# Designing a minibinder for a DUF4468 domain-containing protein from Bacteroidota

Target: MKILLILLFFLPLISFSQDYTEVVEVPGKTAGQLYSAAREWFAKSFISADNALLMDDRVSGKIVAKGSILVVESFVRSDRYANFTIKVSFKDGRYKTEITDISVTNEAQEGSQVTTTPFKTYLDKKEYYKNNSDPDWIINNAPAGIKIGKLAAKAAAQPNQATYNLICKIESEMQDLLSKLQEEIKKSEDDW

Starting binder: MFDELDKQLDNNPGGNIRALQMIAKQLEKEIKKREKKAKSEEEKETLKSLKNILASIKMAIYFQ

Computed backbone of the complex, before any changes:
């Protein structure tokens, strides 16, 4: 039993995780200094109050915000937004960032259709979208007894290619959030 | 089957939608045949894969 529990924690089930978490060491900085630098980053980086909710708990050393960023414009006559919750927690000499509750909103450019889907739904099928975004893969892995030509393969690949690119873009944007916060906090190491 | 239509469309790009519609119709017929006979899990998975391909082709036609 105990070995099986250790193996469960050891298995990288989260390699397809919808959450982004990191702990960053910043020696020589107090929790208050880290909090102030991060607070400044949020003020600079979250442009519209309509797209962000900033909860600020100075006593416990936490900042929580909700964000929404445009990740794809004019995809099949719709815009795609990545929505997320970002939480930053502070201790002397380090901070922790957690990006959670990631979802994808599809907003039609014409009409009023708006749908929101958990990002995990896309991630669970990432390998499917990757493989089926390539017409050559579709041709070479066609079901038994079926020969698929180039035209059919290109058509079948098109919507999967768009979805795979959406997944990769969202992953890149979430990593960029982590990196940009780190850059801002480390920049504040300077004396005036 | 589908290779010959590809050659025709390489020479006449304006016919792509018509050829895709014909391919989708042929694929629909093949799916119906297999639905009547599919018993094993392998045959059911093959049928599911064909349905996914058809759905993707129909989506591509719809957004032309």
């Amino acid at each position: 039993m105990k070995i099986l529990l250790i193996l469960l924690f050891f298995l990288p089930l989260i390699s397809f995780s919808q959450d982004y978490t990191e702990v960053v060491e910043v020696p020589g900085k107090t929790a208050g200094q880290l909090y102030s630098a991060a607070r400044e980053w949020f003020a600079k980086s979250f442009i519209s109050a309509d797209n962000a909710l900033l909860m600020d708990d100075r006593v416990s050393g936490k900042i929580v915000a909700k964000g929404s960023i445009l990740v794809v414009e004019s995809f099949v006559r719709s815009d795609r937004y990545a929505n997320f919750t970002i939480k930053v927690s502070f201790k002397d000499g380090r901070y922790k960032t957690e990006i959670t509750d990631i979802s994808v909103t599809n907003e039609a450019q014409e009409g009023s259709q708006v749908t929101t889907t958990p990002f995990k739904t896309y991630l669970d099928k990432k390998e499917y979208y990757k493989n089926n975004s390539d017409p050559d893969w579709i041709i070479n892995n066609a079901p038994a007894g079926i020969k698929i030509g180039k035209l059919a393969a290109k058509a079948a690949a098109q919507p999967n290619q768009a979805t795979y690119n959406l997944i990769c873009k969202i992953e890149s944007e979430m990593q960029d959030l982590l990196s940009k916060l780190q850059e801002e906090i480390k920049k504040s190491e300077d004396d005036w | 089957m589908f290779d010959e239509l590809d050659k025709q469309l390489d020479n006449n790009p304006g016919g792509n939608i018509r050829a895709l519609q014909m391919i989708a119709k042929q694929l629909e017929k093949e799916i119906k045949k297999r639905e009547k006979k599919a018993k094993s899990e392998e045959e059911k998975e093959t049928l599911k894969s064909l349905k996914n391909i058809l759905a993707s082709i129909k989506m591509a036609i719809y957004f032309q």

All structures and effects described here come from computational prediction, not measurement.

## Design 1

How does predicted affinity respond to I57->F/A60->K/F63->Y in the binder's third helix?

Result: It falls, and the starting binder remains the reference, the best design so far. Originally I57 rests against target A156, A60 against target A155 and F63 against target V76. The variant has no reliable placement. Added bulk or polarity may disturb these nonpolar contacts, but no single change can be blamed.

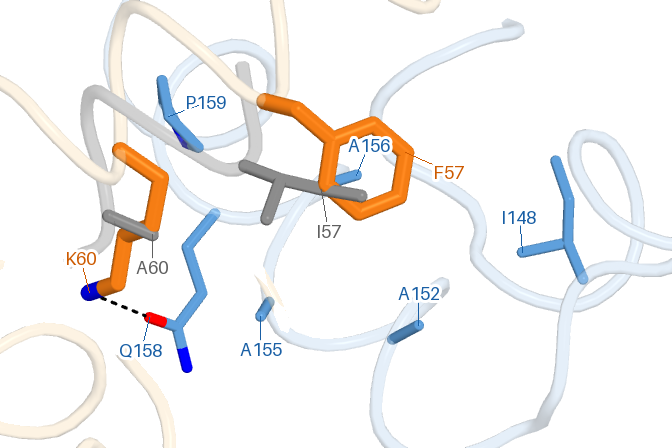
A60->K and I57->F near target A155 and A156, with old side chains gray, new ones orange and target residues blue. Dashes in these pictures mark polar contacts in a single prediction; the text follows the consensus of the predictions, so the two can differ.

## Design 2

The change I57->V alone would impair recognition of the target. True?

Result: True, predicted recognition suffers, and the change is dropped. Valine is only one carbon smaller, yet the complex becomes uncertain. Target A156 has a short side chain, so isoleucine's extra reach may matter.

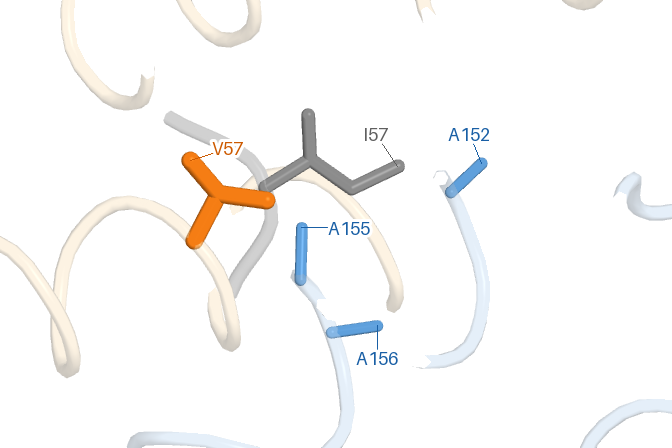
I57->V with target A152, A155 and A156.

## Design 3

Suppose the reference acquires L27->D/S56->N/Q64->M. Which way does binding move?

Result: Upward in the prediction, making this the reference. In helix 3, S56 simply lies against target A156. The longer N56 also hydrogen-bonds to that residue's backbone and reaches target P159. Neither D27 in helix 2 nor terminal M64 makes steady contact, so N56 is the likeliest contributor, though it is not tested alone.

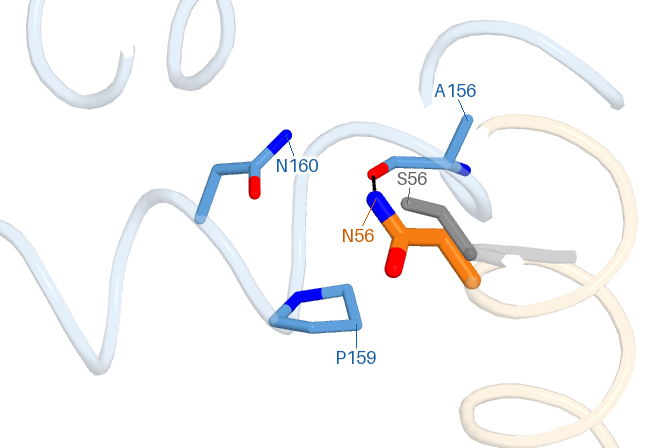
S56->N with target A156, P159 and N160.

## Design 4

How should T46->D, in helix 3, rank against the reference?

Result: Above it in predicted binding, so it carries forward. Aspartate keeps threonine's contact with target P143 and adds a hydrogen bond to the target's A144 backbone. Binder E30 and R34 also engage this loop, although I57 loses touch with target A152. A firmer hold on the loop plausibly explains the gain.

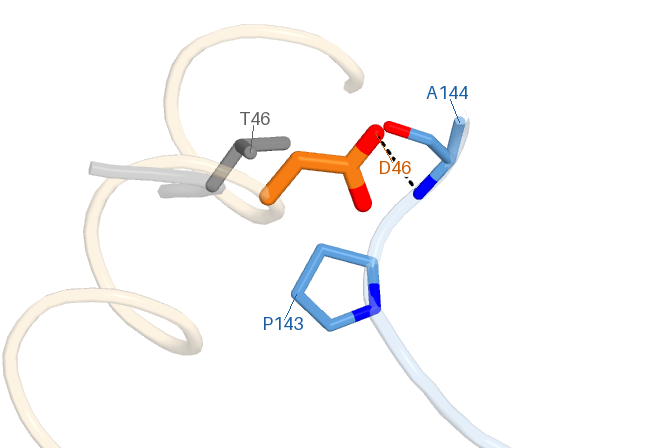
T46->D with target P143 and A144.

## Design 5

Would you keep or drop M64->Q, which restores the original last residue?

Result: Either way, since predicted binding hardly shifts; the reference retains M64. Neither side chain contacts the target steadily, and position 64 probably contributed little to design 3.

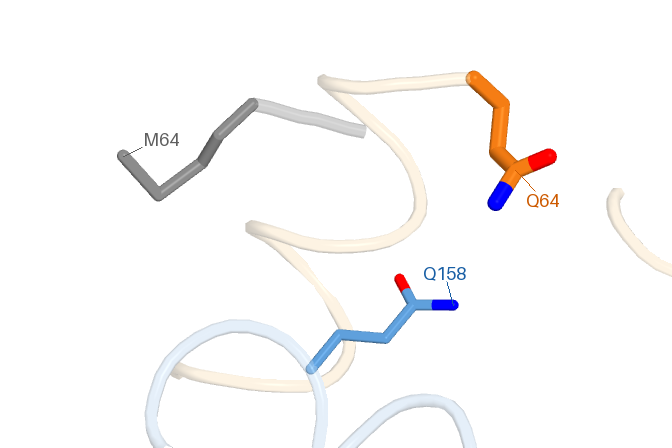
M64->Q near target Q158, with the old binder laid onto the new pose.

## Design 6

What happens to predicted affinity with F2->T/E4->S/L20->V?

Result: It falls sharply, and the reference stands. F2 and E4, near the N-terminus, have no lasting target contacts, whereas L20 in helix 2 nestles against target L151 and A155. The variant cannot be placed with confidence. Shortening the leucine is the natural suspect, but the other changes could contribute.

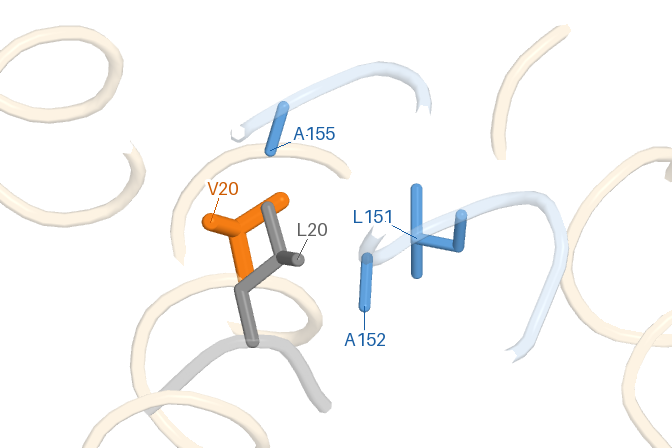
L20->V with target L151, A152 and A155.

## Design 7

Is it true that R34->Y, in helix 2, would impair recognition?

Result: Yes, severely by prediction, so R34 stays. Arginine hydrogen-bonds to the target's A144 backbone and lies along its I146. With tyrosine, no dependable pose emerges. A rigid ring probably cannot match a long, flexible side chain that offers both a nonpolar stem and hydrogen-bond donors at its tip.

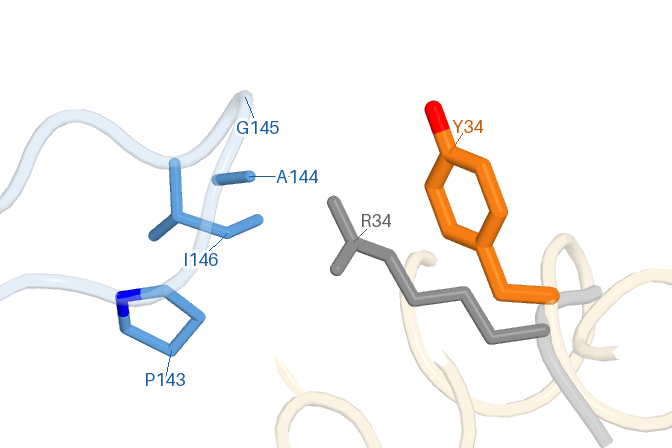
R34->Y by target P143 to I146, with the variant laid onto the earlier design's pose.

## Design 8

If the reference takes on S49->K in helix 3, where does binding go?

Result: Most likely up, according to the model, and K49 joins the reference. Serine only grazes target P143, while lysine brushes both N141 and P143. Such faint contacts do not really explain the gain. Lysine's greater reach or its preference for helices might help.

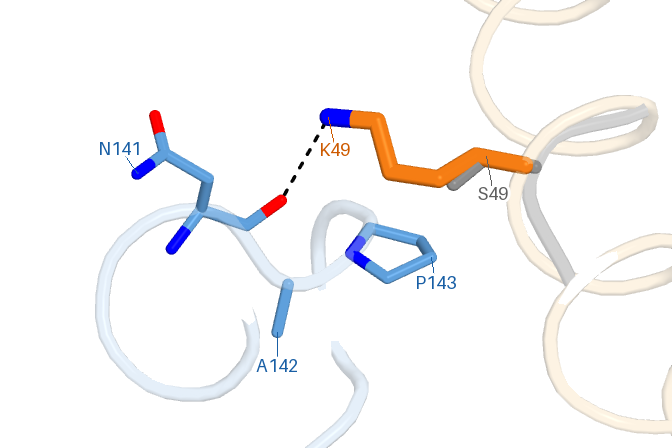
S49->K with target N141, A142 and P143.

## Design 9

Where does D6->V/E30->Y/R34->L rank relative to the reference?

Result: Far below it in predicted binding, so it is discarded. In the reference, D6 in helix 1 forms a salt bridge with target K154, E30 in helix 2 leans on target I146, and R34 bonds to the target's A144 backbone. The variant has no trustworthy pose. Losing arginine fits design 7, though the other changes may share the blame.

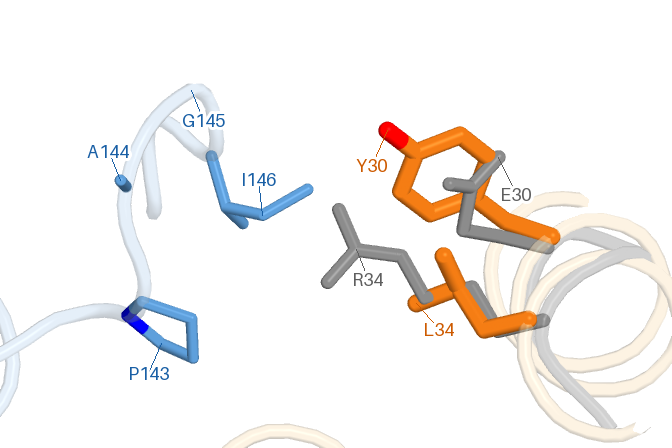
R34->L and E30->Y by target P143 to I146.

## Design 10

Keep or drop A60->V, in helix 3?

Result: Keep it; predicted binding improves, giving a new reference. Alanine touches only target A155, whereas valine also reaches Q158 and P159. Binder I53 loses contact with target P143, but a modest nonpolar enlargement appears to fill spare room along the target helix.

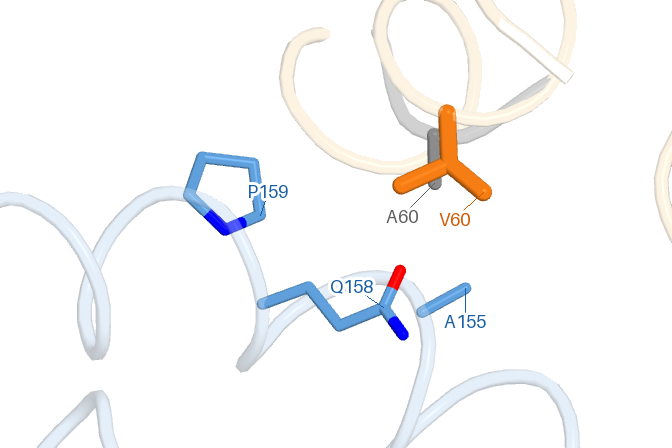
A60->V with target A155, Q158 and P159.

## Design 11

How does D6->N/D10->N/I23->W affect predicted affinity?

Result: It holds about steady, and the reference is unchanged. In helix 1, D6 by now only skims target K150, and neither new asparagine makes steady contact. In helix 2, W23 keeps isoleucine's contact with target A152 and adds I148. Binder M1, L5 and L50 gain contacts while E30 loses one. A large ring seems tolerated here, without net benefit in this combination.

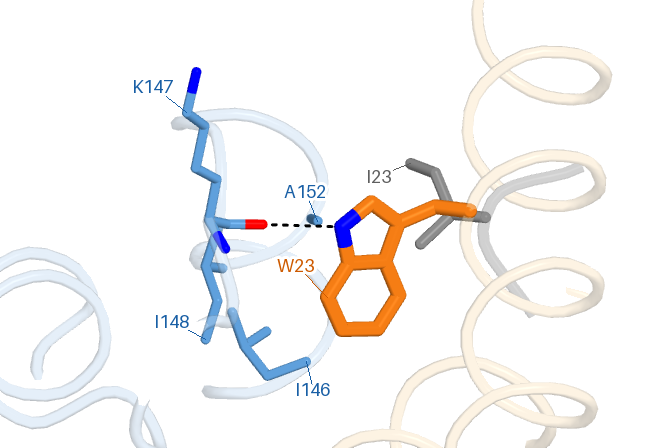
I23->W with target I146, K147, I148 and A152.

## Design 12

The change L20->F would impair recognition. True or false?

Result: True, and the predicted loss is large, so L20 stays. Phenylalanine keeps none of leucine's contacts with target L151 and A155, and the binder shifts. Its I23, E30 and R34 lose their contacts, while F2, D6 and L50 form others. Together with design 6, this suggests a site fitted to leucine's size and shape.

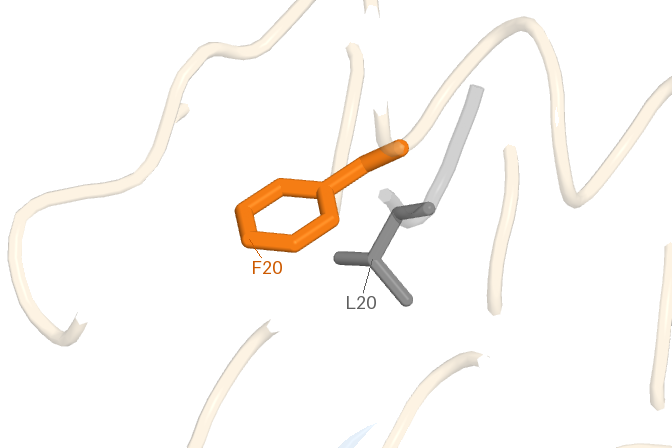
L20->F, with the old binder laid onto the new pose and no target residue close enough to draw.

## Design 13

Imagine adding D3->Q/R34->L/I57->M to the reference. Which direction does binding take?

Result: Steeply downward in the prediction, and nothing carries forward. D3, near the N-terminus, has no steady partner, but R34 holds the target's A144 and I146, and I57 sits against its A152 and A156. The variant's placement is unresolved. Both 34 and 57 have proved sensitive alone, so either could be responsible.

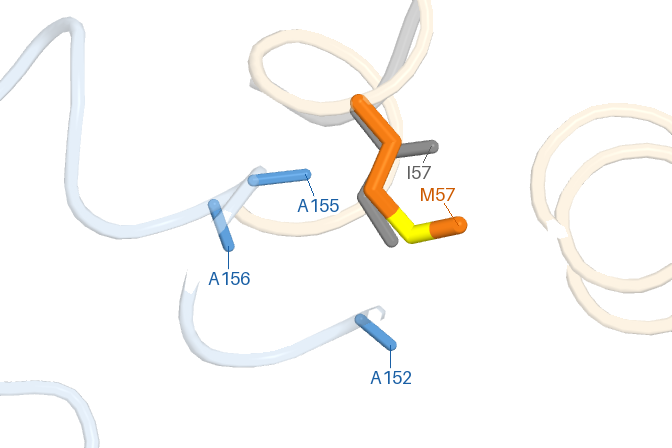
I57->M with target A152, A155 and A156.

## Design 14

How should F2->V/N52->D/L54->T/F63->Q be ranked against the reference?

Result: Above it for predicted binding, and it becomes the reference. Positions 2 and 54 make no steady target contact before or after. In helix 3, D52 preserves asparagine's hydrogen bond to target Y128, while Q63 trades phenylalanine's packing on target V76 for glancing contacts with F75, V76 and Q158.

Elsewhere, binder K49 settles on target P143 and I53 on target I138, although E30 leaves target I146 and K48 approaches the like-charged target K125. Helix 3 may sit better overall, but no individual change can take the credit.

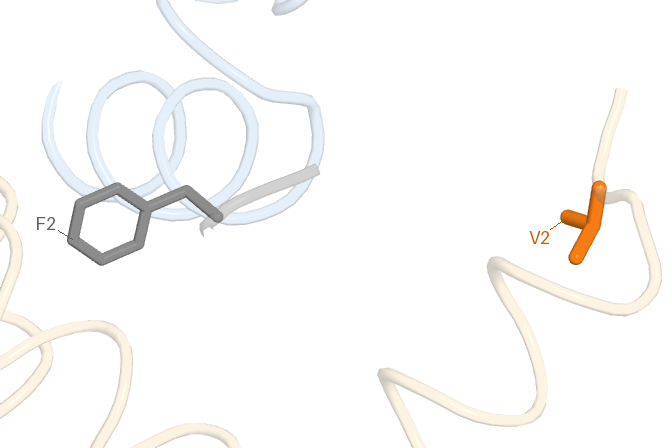
F2->V, with the old binder laid onto the new pose and no target residue near enough to show.

## Design 15

Is D46->H one to keep or to drop?

Result: Either will do, as predicted binding barely moves; D46 remains. Histidine loses the hydrogen bond to target A144 but rests against both P143 and A144. Binder E30 regains target I146, while I53 leaves target I138. Reaching this loop may matter more than the particular bond formed.

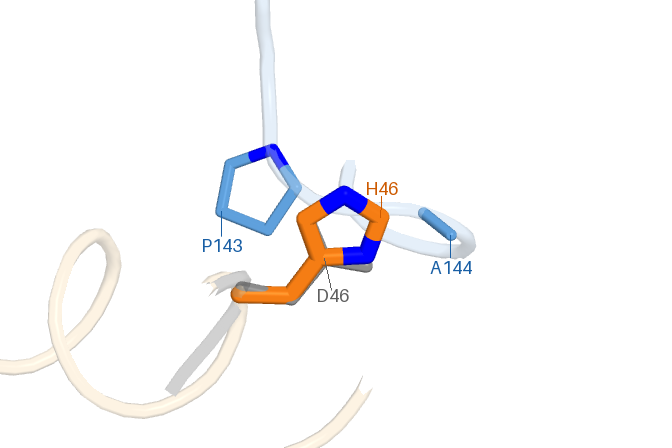
D46->H with target P143 and A144.

## Design 16

What does I57->K do to predicted affinity?

Result: It drops steeply, so I57 is retained. Isoleucine covers target A152 and A156, and with lysine no credible complex is found. Those methyl side chains offer a charge no partner, which probably makes burying it costly.

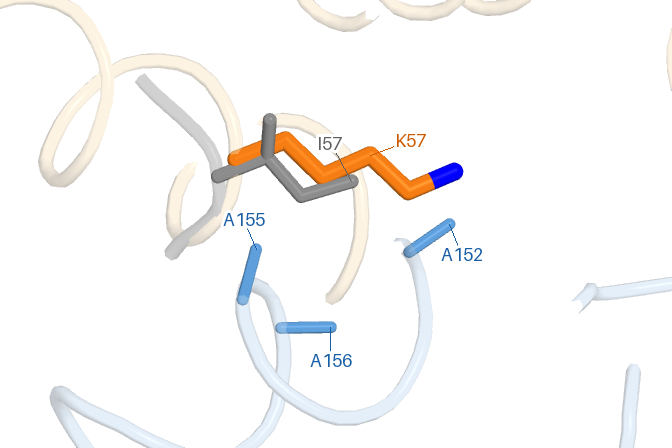
I57->K with target A152, A155 and A156.

## Design 17

Reverting with D52->N would impair recognition. True?

Result: Not true; predicted recognition stays about level, and the reference keeps D52. Both side chains hydrogen-bond to target Y128, so the charge seems unnecessary and is unlikely to explain design 14. Elsewhere, binder E30 meets target I146, the backbone of binder Y62 bonds to target R77, and K48 moves away from target K125, all without net gain.

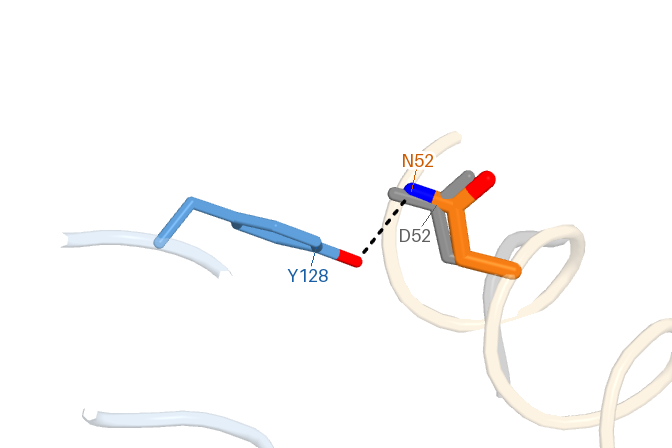
D52->N with target Y128.

## Design 18

Were the reference to acquire I57->N, which way would binding move?

Result: Far downward, the prediction says, and the change is rejected. Isoleucine's packing against target A152 and A156 gives way to an uncertain pose. Asparagine is similar in size but polar, so this patch appears to need nonpolar character as well as the right shape.

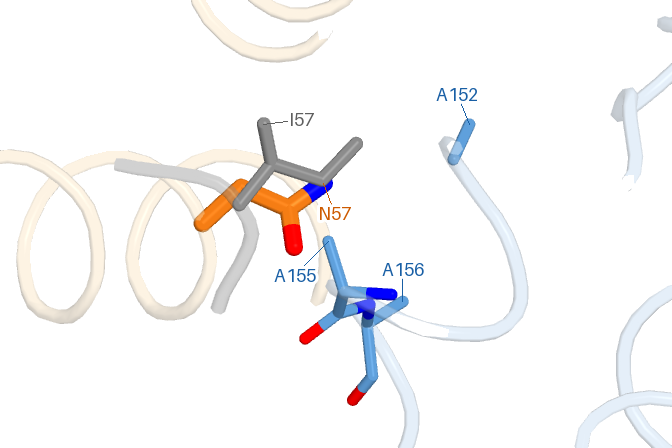
I57->N by target A152, A155 and A156, with the variant laid onto the earlier design's pose.

## What this target wants

Design 14 is the best overall, with a confidently modelled interface and far better predicted binding than the start.

Its sequence: MVDELDKQLDNNPGGNIRALQMIAKQDEKEIKKREKKAKSEEEKEDLKKLKDITANIKMVIYQM

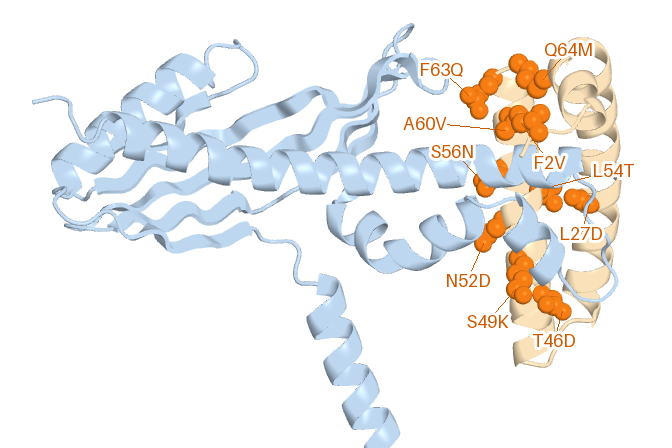
The whole final complex, with the target pale blue, the binder pale orange and side chains that differ from the start as orange spheres.

The predictions favor closely fitted aliphatic side chains against the target helix bearing L151, A152, A155 and A156: leucine at binder position 20, isoleucine at 57 and valine at 60. Position 23 also packs here but appears more forgiving of size. Asparagine suits position 56, where it hydrogen-bonds to the target's A156 backbone and N160.

At the target's N141 to I146 stretch, they favor side chains that reach the backbone: arginine at binder 34, aspartate or histidine at 46, and lysine at 49, which in the best design bonds to the N141 backbone. Position 52 can offer target Y128 either aspartate or asparagine. Binder I53, M59 and Y62 add packing on target I138, P159 and V76 respectively, though none is varied.

The predictions argue against replacing R34, putting a ring at 20, or making 57 smaller, polar or charged. Every design that alters one of these three positions fares worse.